The starting design was a nanobody that lay against the DNA-binding domain of a Verrucomicrobiota methylated-DNA-[protein]-cysteine S-methyltransferase.

Target: MAKAPSKAFTRIRAEVIRLVGLIPEGKFTTYGSIAVHMNVVARHVATVMSHLTLEESKALPWHRVVSADARISPNMNPETAKKQRRRLKAEGMKINAEGYIQNTDEHFHVVGPRREIRWSEVKDEA

Starting nanobody: QVQLVESGGGLVQPGRSLRLSCAASGYTLSDKNVAWYRQAPGKQRELVASILSNGGTIYADSVKGRFTISRDNGKNTVYLQMNSLKPEDTAVYYCNVNDVRYWGQGTQVTVSS

Here is the predicted structure of the unmutated complex.
């Protein structure tokens, strides 16, 4: 622990956690959707999600974030994938044998809301 | 080496239709989750519609029933059919494979009476 995370990573982490916490029961989103919303690469979102603390994992609906194509990742730890499937199904989502969520338009959460941004009158010198 | 090229935009009157195209070079779209976004001046980019590789679709509430996303894998192209256009649909439209590193130039849609 010789070095603190960058300010950029700290802000990315905080915003990912906030956005995931807003996903309602019965809804899902994807790593890619969060990433595009935040203007970051999906790997950054995945890194945050894979390094949640135990307390964060208990408090956040991490199971509502799935991989591309609305799929429980086939590369995920099998026990974690089983838990994710069980929780999503308990929330009313149908998931096929290969891990794809069905009726995606019914269950998809459009990422947001964005934080309100205060415009600054920066360098309007014309 | 991914390139996405949006086309089909233009200036139209309210109530008219446009069909946007998203063509890719350097890779195949059929196994990708492809989305249309739009950005109006002074606003944040927003999701309009997505089509998943398994054919599932997603629409923003503001466009449901008016816009249709579709895919033609034979042409490696994703389309956005925009019907009943309104002035609030005015924006630059972009397609993306959920990777912020690969935005095209977009295509301008202007709906004006």
């Amino acid at each position: 622990m010789a070095k603190a995370p960058s300010k950029a990573f700290t802000r990315i982490r905080a915003e990912v956690i906030r956005l995931v916490g807003l996903i309602p029961e019965g809804k899902f989103t994807t790593y890619g959707s969060i990433a595009v919303h935040m203007n970051v690469v999906a790997r950054h979102v995945a890194t945050v999600m894979s390094h949640l603390t135990l307390e964060e994992s208990k408090a956040l609906p991490w199971h509502r974030v799935v991989s591309a194509d609305a799929r429980i990742s086939p590369n995920m730890n099998p026990e974690t994938a089983k838990k994710q499937r069980r929780r999503l199904k308990a929330e009313g989502m149908k998931i096929n044998a290969e891990g794809y969520i069905q009726n995606t338009d019914e269950h998809f959460h459009v990422v947001g809301p964005r934080r309100e941004i205060r415009w600054s009158e920066v360098k309007d010198e014309a | 080496q991914v390139q996405l090229v949006e086309s089909g935009g233009g200036l139209v009157q309210p109530g008219r239709s446009l069909r946007l195209s998203c063509a890719a070079s350097g890779y195949t779209l059929s196994d990708k989750n492809v989305a249309w976004y739009r950005q109006a001046p002074g606003k944040q980019r927003e999701l309009v519609a997505s089509i998943l590789s398994n054919g599932g679709t997603i629409y923003a509430d503001s466009v449901k029933g008016r816009f249709t996303i579709s895919r033609d894998n034979g042409k490696n192209t994703v389309y956005l059919q925009m019907n009943s256009l309104k002035p609030e649909d005015t924006a630059v439209y972009y397609c993306n494979v959920n990777d912020v590193r690969y935005w095209g130039q977009g295509t301008q849609v202007t709906v004006s009476s």

All structures and outcomes here are computed predictions, not assay results. Numbering runs sequentially along each chain, without an antibody scheme.

The binder's CDR2 met target D69, T104, D105 and F108, while CDR3 covered target V36, N39, V40 and V41. From the framework, Y37 and W103 rested on target V36, L47 on target F108, and Q44 on target R114. Each mutant was built from the incumbent, the best design so far, and its substitutions were kept only if it outperformed that design.

## Mutant 1

L52F enlarged a CDR2 leucine that lay against target D69. The substitution was predicted to enhance affinity, and this mutant became the incumbent. The ring also reached target A70 and T104, probably burying more surface.

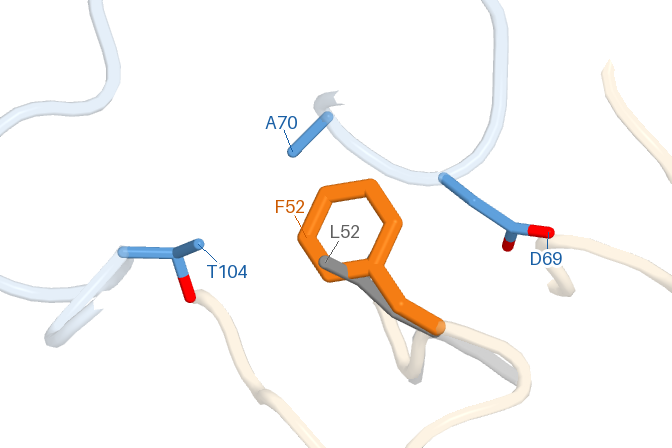
L52F beside target D69, A70 and T104, with the old side chain gray, the new one orange and target residues blue. Dashes in these pictures mark polar contacts in a single prediction; the text follows the consensus of the predictions, so the two can differ.

## Mutant 2

F52G+I58L+D99S removed that ring, reshaped CDR2's I58 on target F108, and replaced a CDR3 aspartate that grazed target V36 and V41. The mutations were expected to compromise affinity severely. No reliable pose emerged. Lost packing at binder position 52 was a plausible cause, though untested alone.

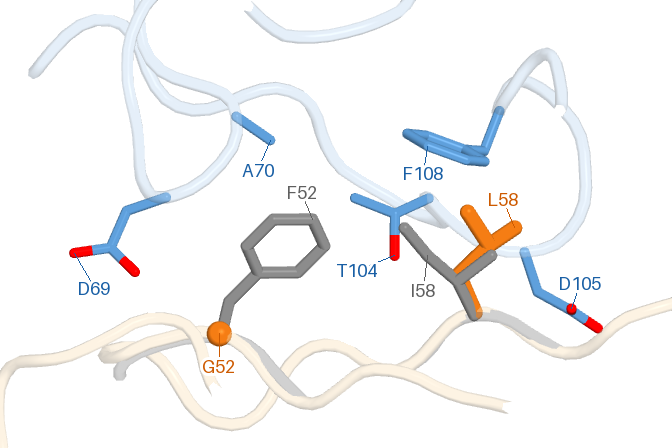
F52G and I58L laid onto the incumbent's pose, near target D69, A70, T104 and F108.

## Mutant 3

N33H+S53N changed CDR1's N33, which brushed target D69, and CDR2's S53, which hydrogen-bonded to it. Here's what the pair did: it lowered predicted affinity sharply. Binder H33 gained packing and a backbone bond with target D69, but N53 lost both serine bonds and binder N98 left target V36. Asparagine may have fitted the serine's niche poorly.

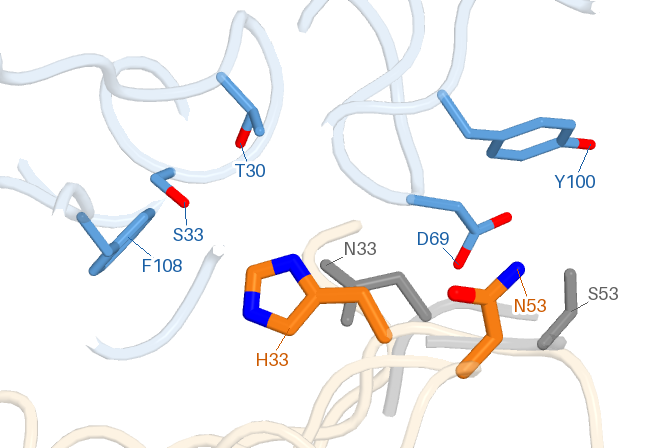
N33H and S53N near target D69 and Y100.

## Mutant 4

N96S+N98V replaced two CDR3 asparagines, the first skimming target V36, the second resting on target G32 and V36. The substitutions greatly reduced predicted affinity. The binder could not be placed with confidence, so contacts offered no explanation.

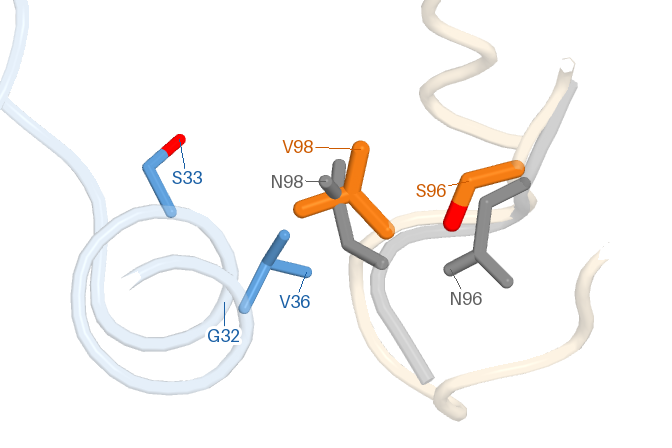
N98V and N96S beside target G32, S33 and V36.

## Mutant 5

S53R+V100L enlarged the CDR2 serine bonded to target D69 and the CDR3 valine on target V36, N39 and V40. The mutations badly compromised modelled affinity and left the pose uncertain. Arginine can pair with aspartate, but either larger residue may have crowded its site.

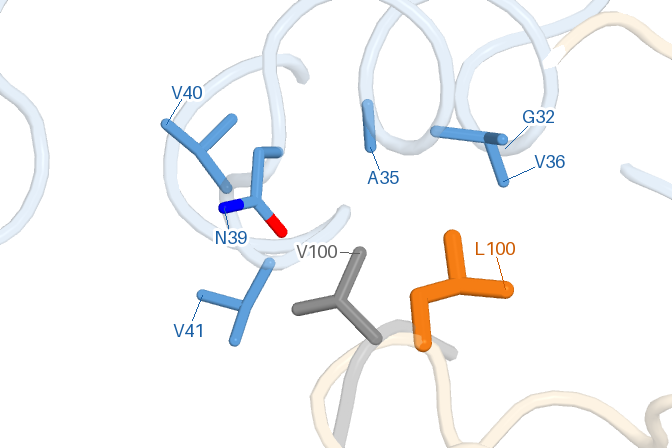
V100L beside target V36, N39, V40 and V41.

## Mutant 6

N33E+N54T+T57I changed CDR1's light contact with target D69 and two CDR2 residues: N54, grazing target Y100, and T57, whose backbone bonded to target T104 and D105. Here's what the trio did: it raised predicted affinity, giving a new incumbent.

Binder E33 hydrogen-bonded to target D69 through its own backbone and to that residue's backbone, despite their like charges. Binder T54 packed against target Y100, and framework L47 gained target V110. These gains apparently outweighed the backbone bonds lost with I57, though no substitution could be credited alone.

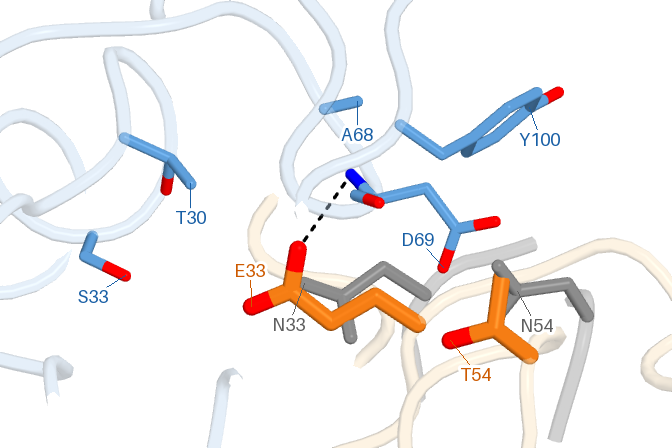
N33E and N54T near target A68, D69 and Y100.

## Mutant 7

E33N+I58L+N98G undid the CDR1 glutamate at target D69, altered CDR2's contact with target F108, and stripped the CDR3 side chain from target G32 and V36. The substitutions were predicted to reduce affinity steeply. No dependable pose remained, perhaps because all three loops were disturbed together.

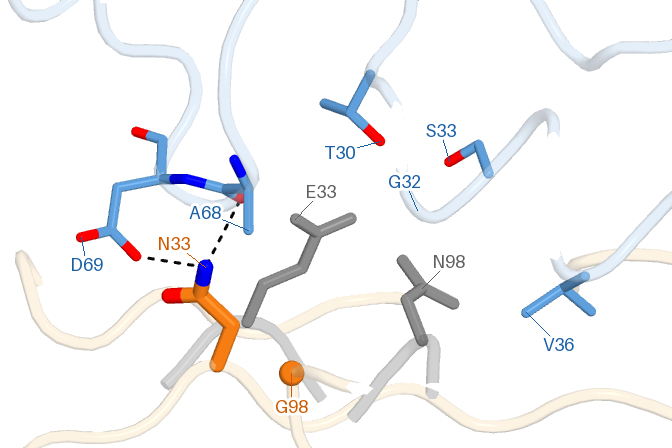
E33N and N98G near target G32, V36 and D69.

## Mutant 8

G56L+D99G changed two marginal contacts, CDR2's G56 near target T104 and CDR3's D99 near target V36. The mutations heavily compromised computed affinity, and the binder found no convincing position. Glycine permits unusual backbone angles, so removing one and adding another may have reshaped the loops.

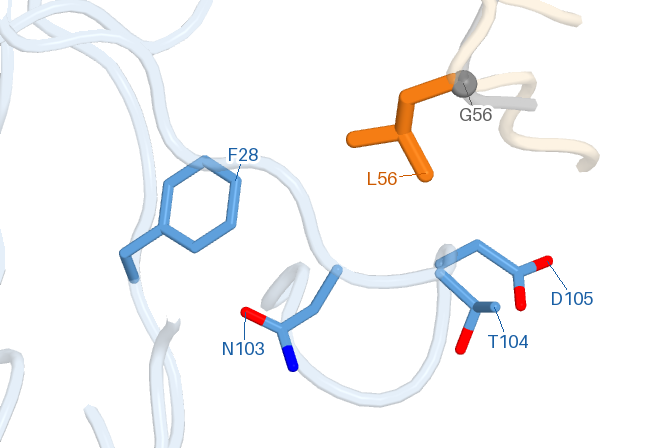
G56L near target N103, T104 and D105.

## Mutant 9

F52L+I57S shrank two CDR2 residues: F52, by then against target D69, A70, T104 and F108, and I57, just brushing target T104 and D105. Here's what the pair did: it raised predicted affinity, and both substitutions were carried forward.

Binder L52 kept only target D69 and T104, while S57 remained peripheral, so contacts did not explain the gain. Serine may have suited an exposed position better than isoleucine. Nothing showed that leucine itself beat phenylalanine.

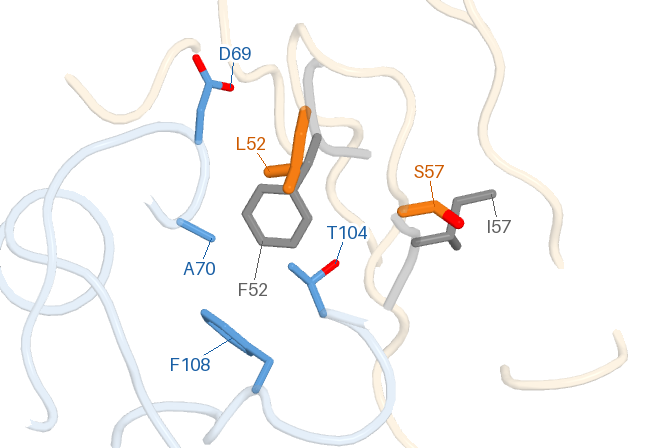
F52L and I57S near target D69, A70, T104 and F108.

## Mutant 10

E33T+L52I+V100Y altered CDR1's bond to the target D69 backbone, CDR2's packing on target D69 and T104, and the CDR3 valine spanning target V36 and N39 through V41. The substitutions reduced expected affinity drastically, leaving the placement unresolved. Threonine may have been too short, isoleucine awkwardly branched, or tyrosine too bulky.

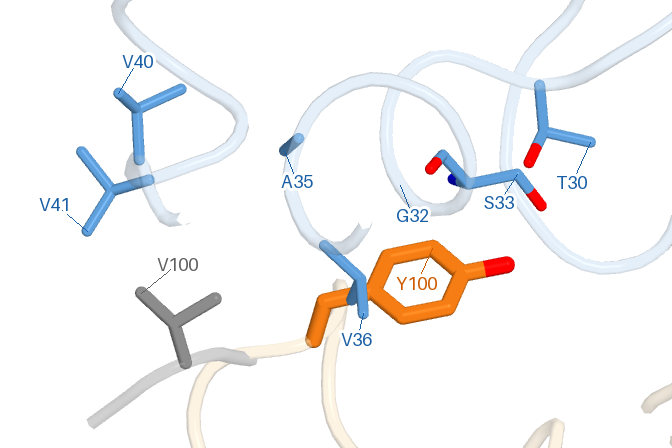
V100Y laid onto the incumbent's pose, near target V36, V40 and V41.

## Mutant 11

D31L+S57D+I58F changed CDR1's D31, at the edge of target D69, and CDR2's S57, skimming target T104 and D105, and I58, seated on target T104 and F108. The mutations severely compromised predicted affinity.

Yet binder D57 regained backbone bonds to target T104 and D105, F58 added packing on target D105, and L31 stayed marginal. The added contacts did not explain the loss, although an aspartate beside target D105 may have carried an electrostatic cost.

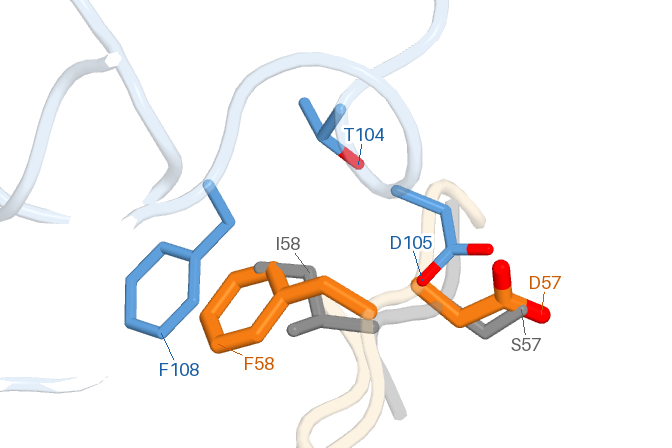
I58F and S57D beside target T104, D105 and F108.

## Mutant 12

E33D+T54D+R101V shortened the CDR1 glutamate at target D69 and replaced CDR2's T54 on target Y100 and CDR3's R101 on target V41. Here's what the trio did: it lowered modelled affinity greatly. No trustworthy pose resulted. Extra negative charge near target D69, or aspartate's shorter reach, could have contributed.

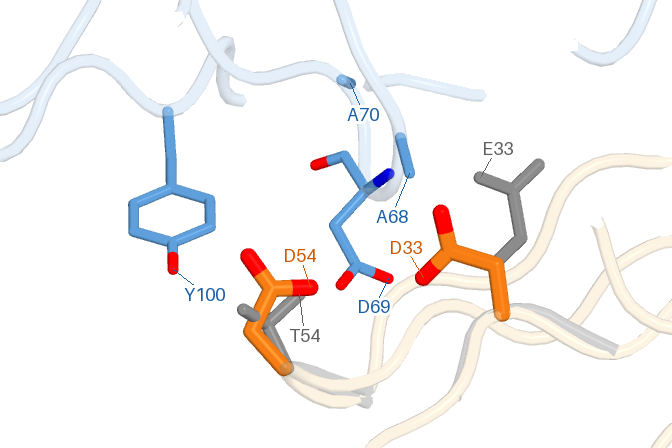
E33D and T54D laid onto the incumbent's pose, near target D69 and Y100.

## Mutant 13

S53G+V100G+R101P removed the CDR2 hydroxyl at target D69 and changed the CDR3 pair covering target V36 and N39 through V41. The substitutions were predicted to reduce affinity sharply, and the binding geometry became uncertain. Hydrogen bonding and hydrophobic packing were probably sacrificed together.

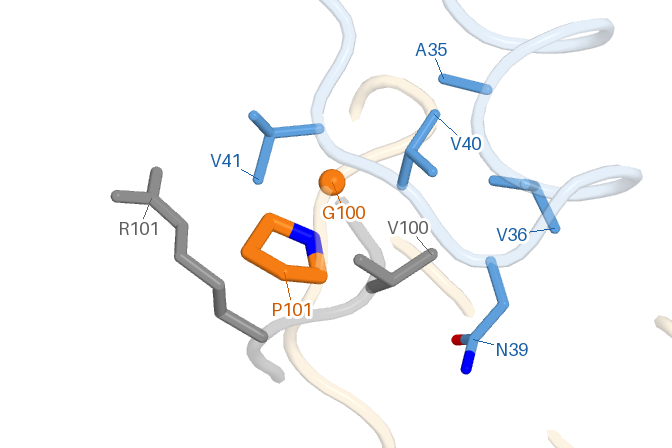
V100G and R101P laid onto the incumbent's pose, near target V36, N39, V40 and V41.

## Mutant 14

S53G+S57P replaced two CDR2 serines, one bonded to target D69, the other barely reaching target T104 and D105. The mutations strongly compromised expected affinity, with no settled pose. The missing hydroxyl at binder position 53 was a likely factor, although proline could also have distorted the loop.

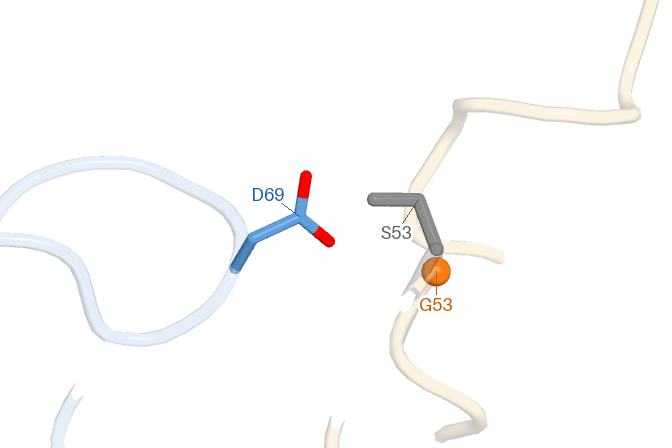
S53G laid onto the incumbent's pose, beside target D69.

## Mutant 15

E33R+Y59R+R101W changed CDR1's glutamate at target D69, the CDR2 tyrosine whose backbone bonded to target D105, and CDR3's arginine on target V41. Here's what the trio did: it lowered computed affinity by a wide margin.

Binder R59 formed a salt bridge with target D105, and binder K64 bonded to that residue's backbone while approaching the like-charged target K27. However, R33 only grazed target D69 and W101 had no stable contact. Binder N98 lost target G32 and V36, and V100 lost target N39. The salt bridge apparently could not repay these losses.

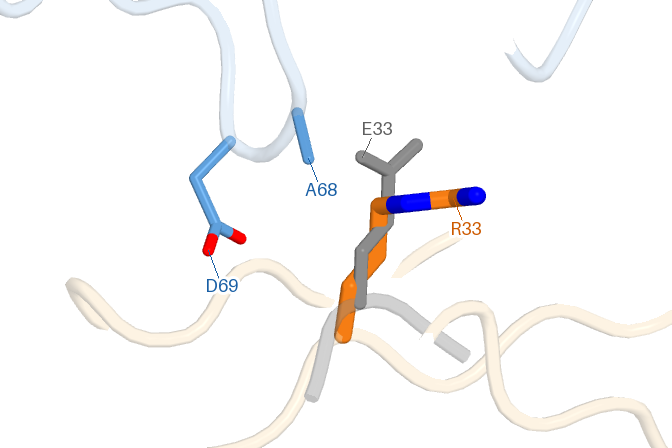
E33R near target A68 and D69.

## Mutant 16

E33N+I58N+N98Q replaced CDR1's glutamate at target D69, made CDR2's contact with target T104 and F108 polar, and lengthened the CDR3 residue on target G32 and V36. The substitutions greatly reduced predicted affinity, and no credible pose was found. Among other possibilities, asparagine may have been a poor partner for the target F108 ring.

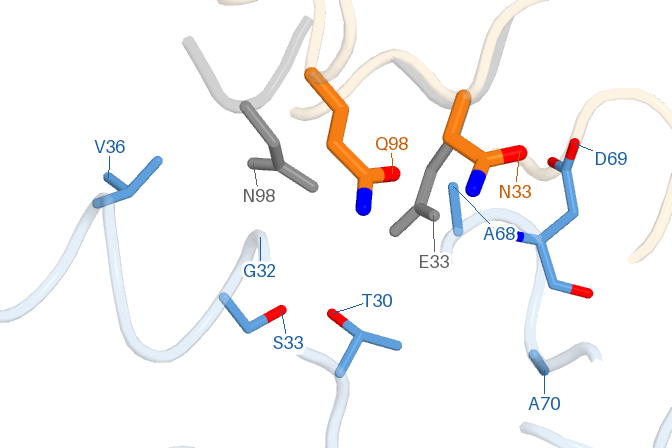
N98Q and E33N laid onto the incumbent's pose, near target G32, V36 and D69.

## Mutant 17

Y59F+N98W removed the hydroxyl from the CDR2 residue backbone-bonded to target D105 and enlarged CDR3's N98 on target G32 and V36. The mutations were expected to compromise affinity severely.

Binder F59 kept its backbone bond, K64 bonded to the target D105 backbone, and W98 added target S33, but binder V100 lost target V41. The bulky indole may have nudged CDR3 out of place.

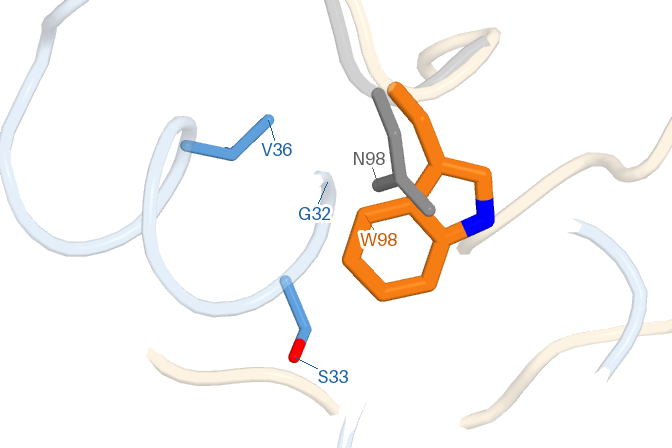
N98W beside target G32, S33 and V36.

## Mutant 18

S57P+I58V+N96P changed CDR2's S57, lightly touching target T104 and D105, and I58, on target T104 and F108, along with CDR3's N96 near target V36. Here's what the trio did: it lowered predicted affinity steeply.

Both CDR2 positions kept their contacts, and binder P96 packed against target V36. Elsewhere, binder E33 left target D69 for target T30 and S33, and binder S53 lost its backbone bond to target D69. The prolines may have shifted the loops and weakened that anchor.

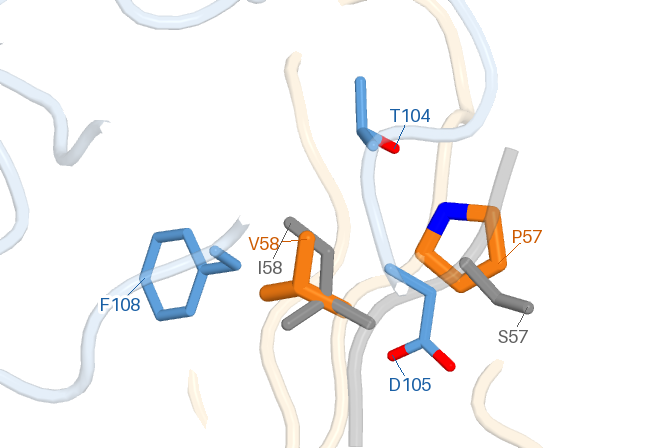
I58V and S57P beside target T104, D105 and F108.

## What the target favored

Mutant 9 was the overall best, with a confidently modelled interface and far better predicted binding than the start. Its net changes were N33E+N54T+T57S.

Final nanobody: QVQLVESGGGLVQPGRSLRLSCAASGYTLSDKEVAWYRQAPGKQRELVASILSTGGSIYADSVKGRFTISRDNGKNTVYLQMNSLKPEDTAVYYCNVNDVRYWGQGTQVTVSS

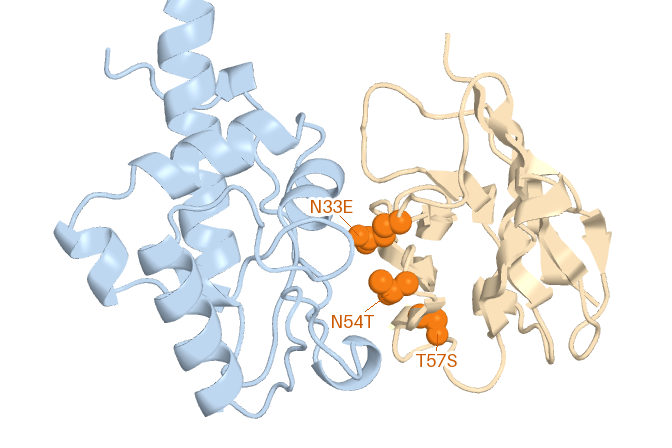
The final complex, with the target pale blue, the binder pale orange and side chains differing from the start as orange spheres.

The predictions favored hydrogen bonding around target D69, supplied by a small hydroxyl at binder position 53 and glutamate at 33, with threonine at 54 against target Y100. Leucine or phenylalanine served at binder position 52. Hydrophobic binder L47 and I58 covered target F108, and the Y59 backbone held target D105. Peripheral binder position 57 accepted serine and needed no backbone bonds to the target.

The target patch from G32 to V41 was best served by compact N98 and V100 in the binder, flanked by R101 and the framework aromatics Y37 and W103.

Most substitutions came in groups, so individual preferences remained inferences. With that caution, the predictions argued against bulk or glycine at binder positions 53, 98 and 100, against prolines in the contacting loops, and against gaining a new contact at the expense of those on target D69 or the valine patch.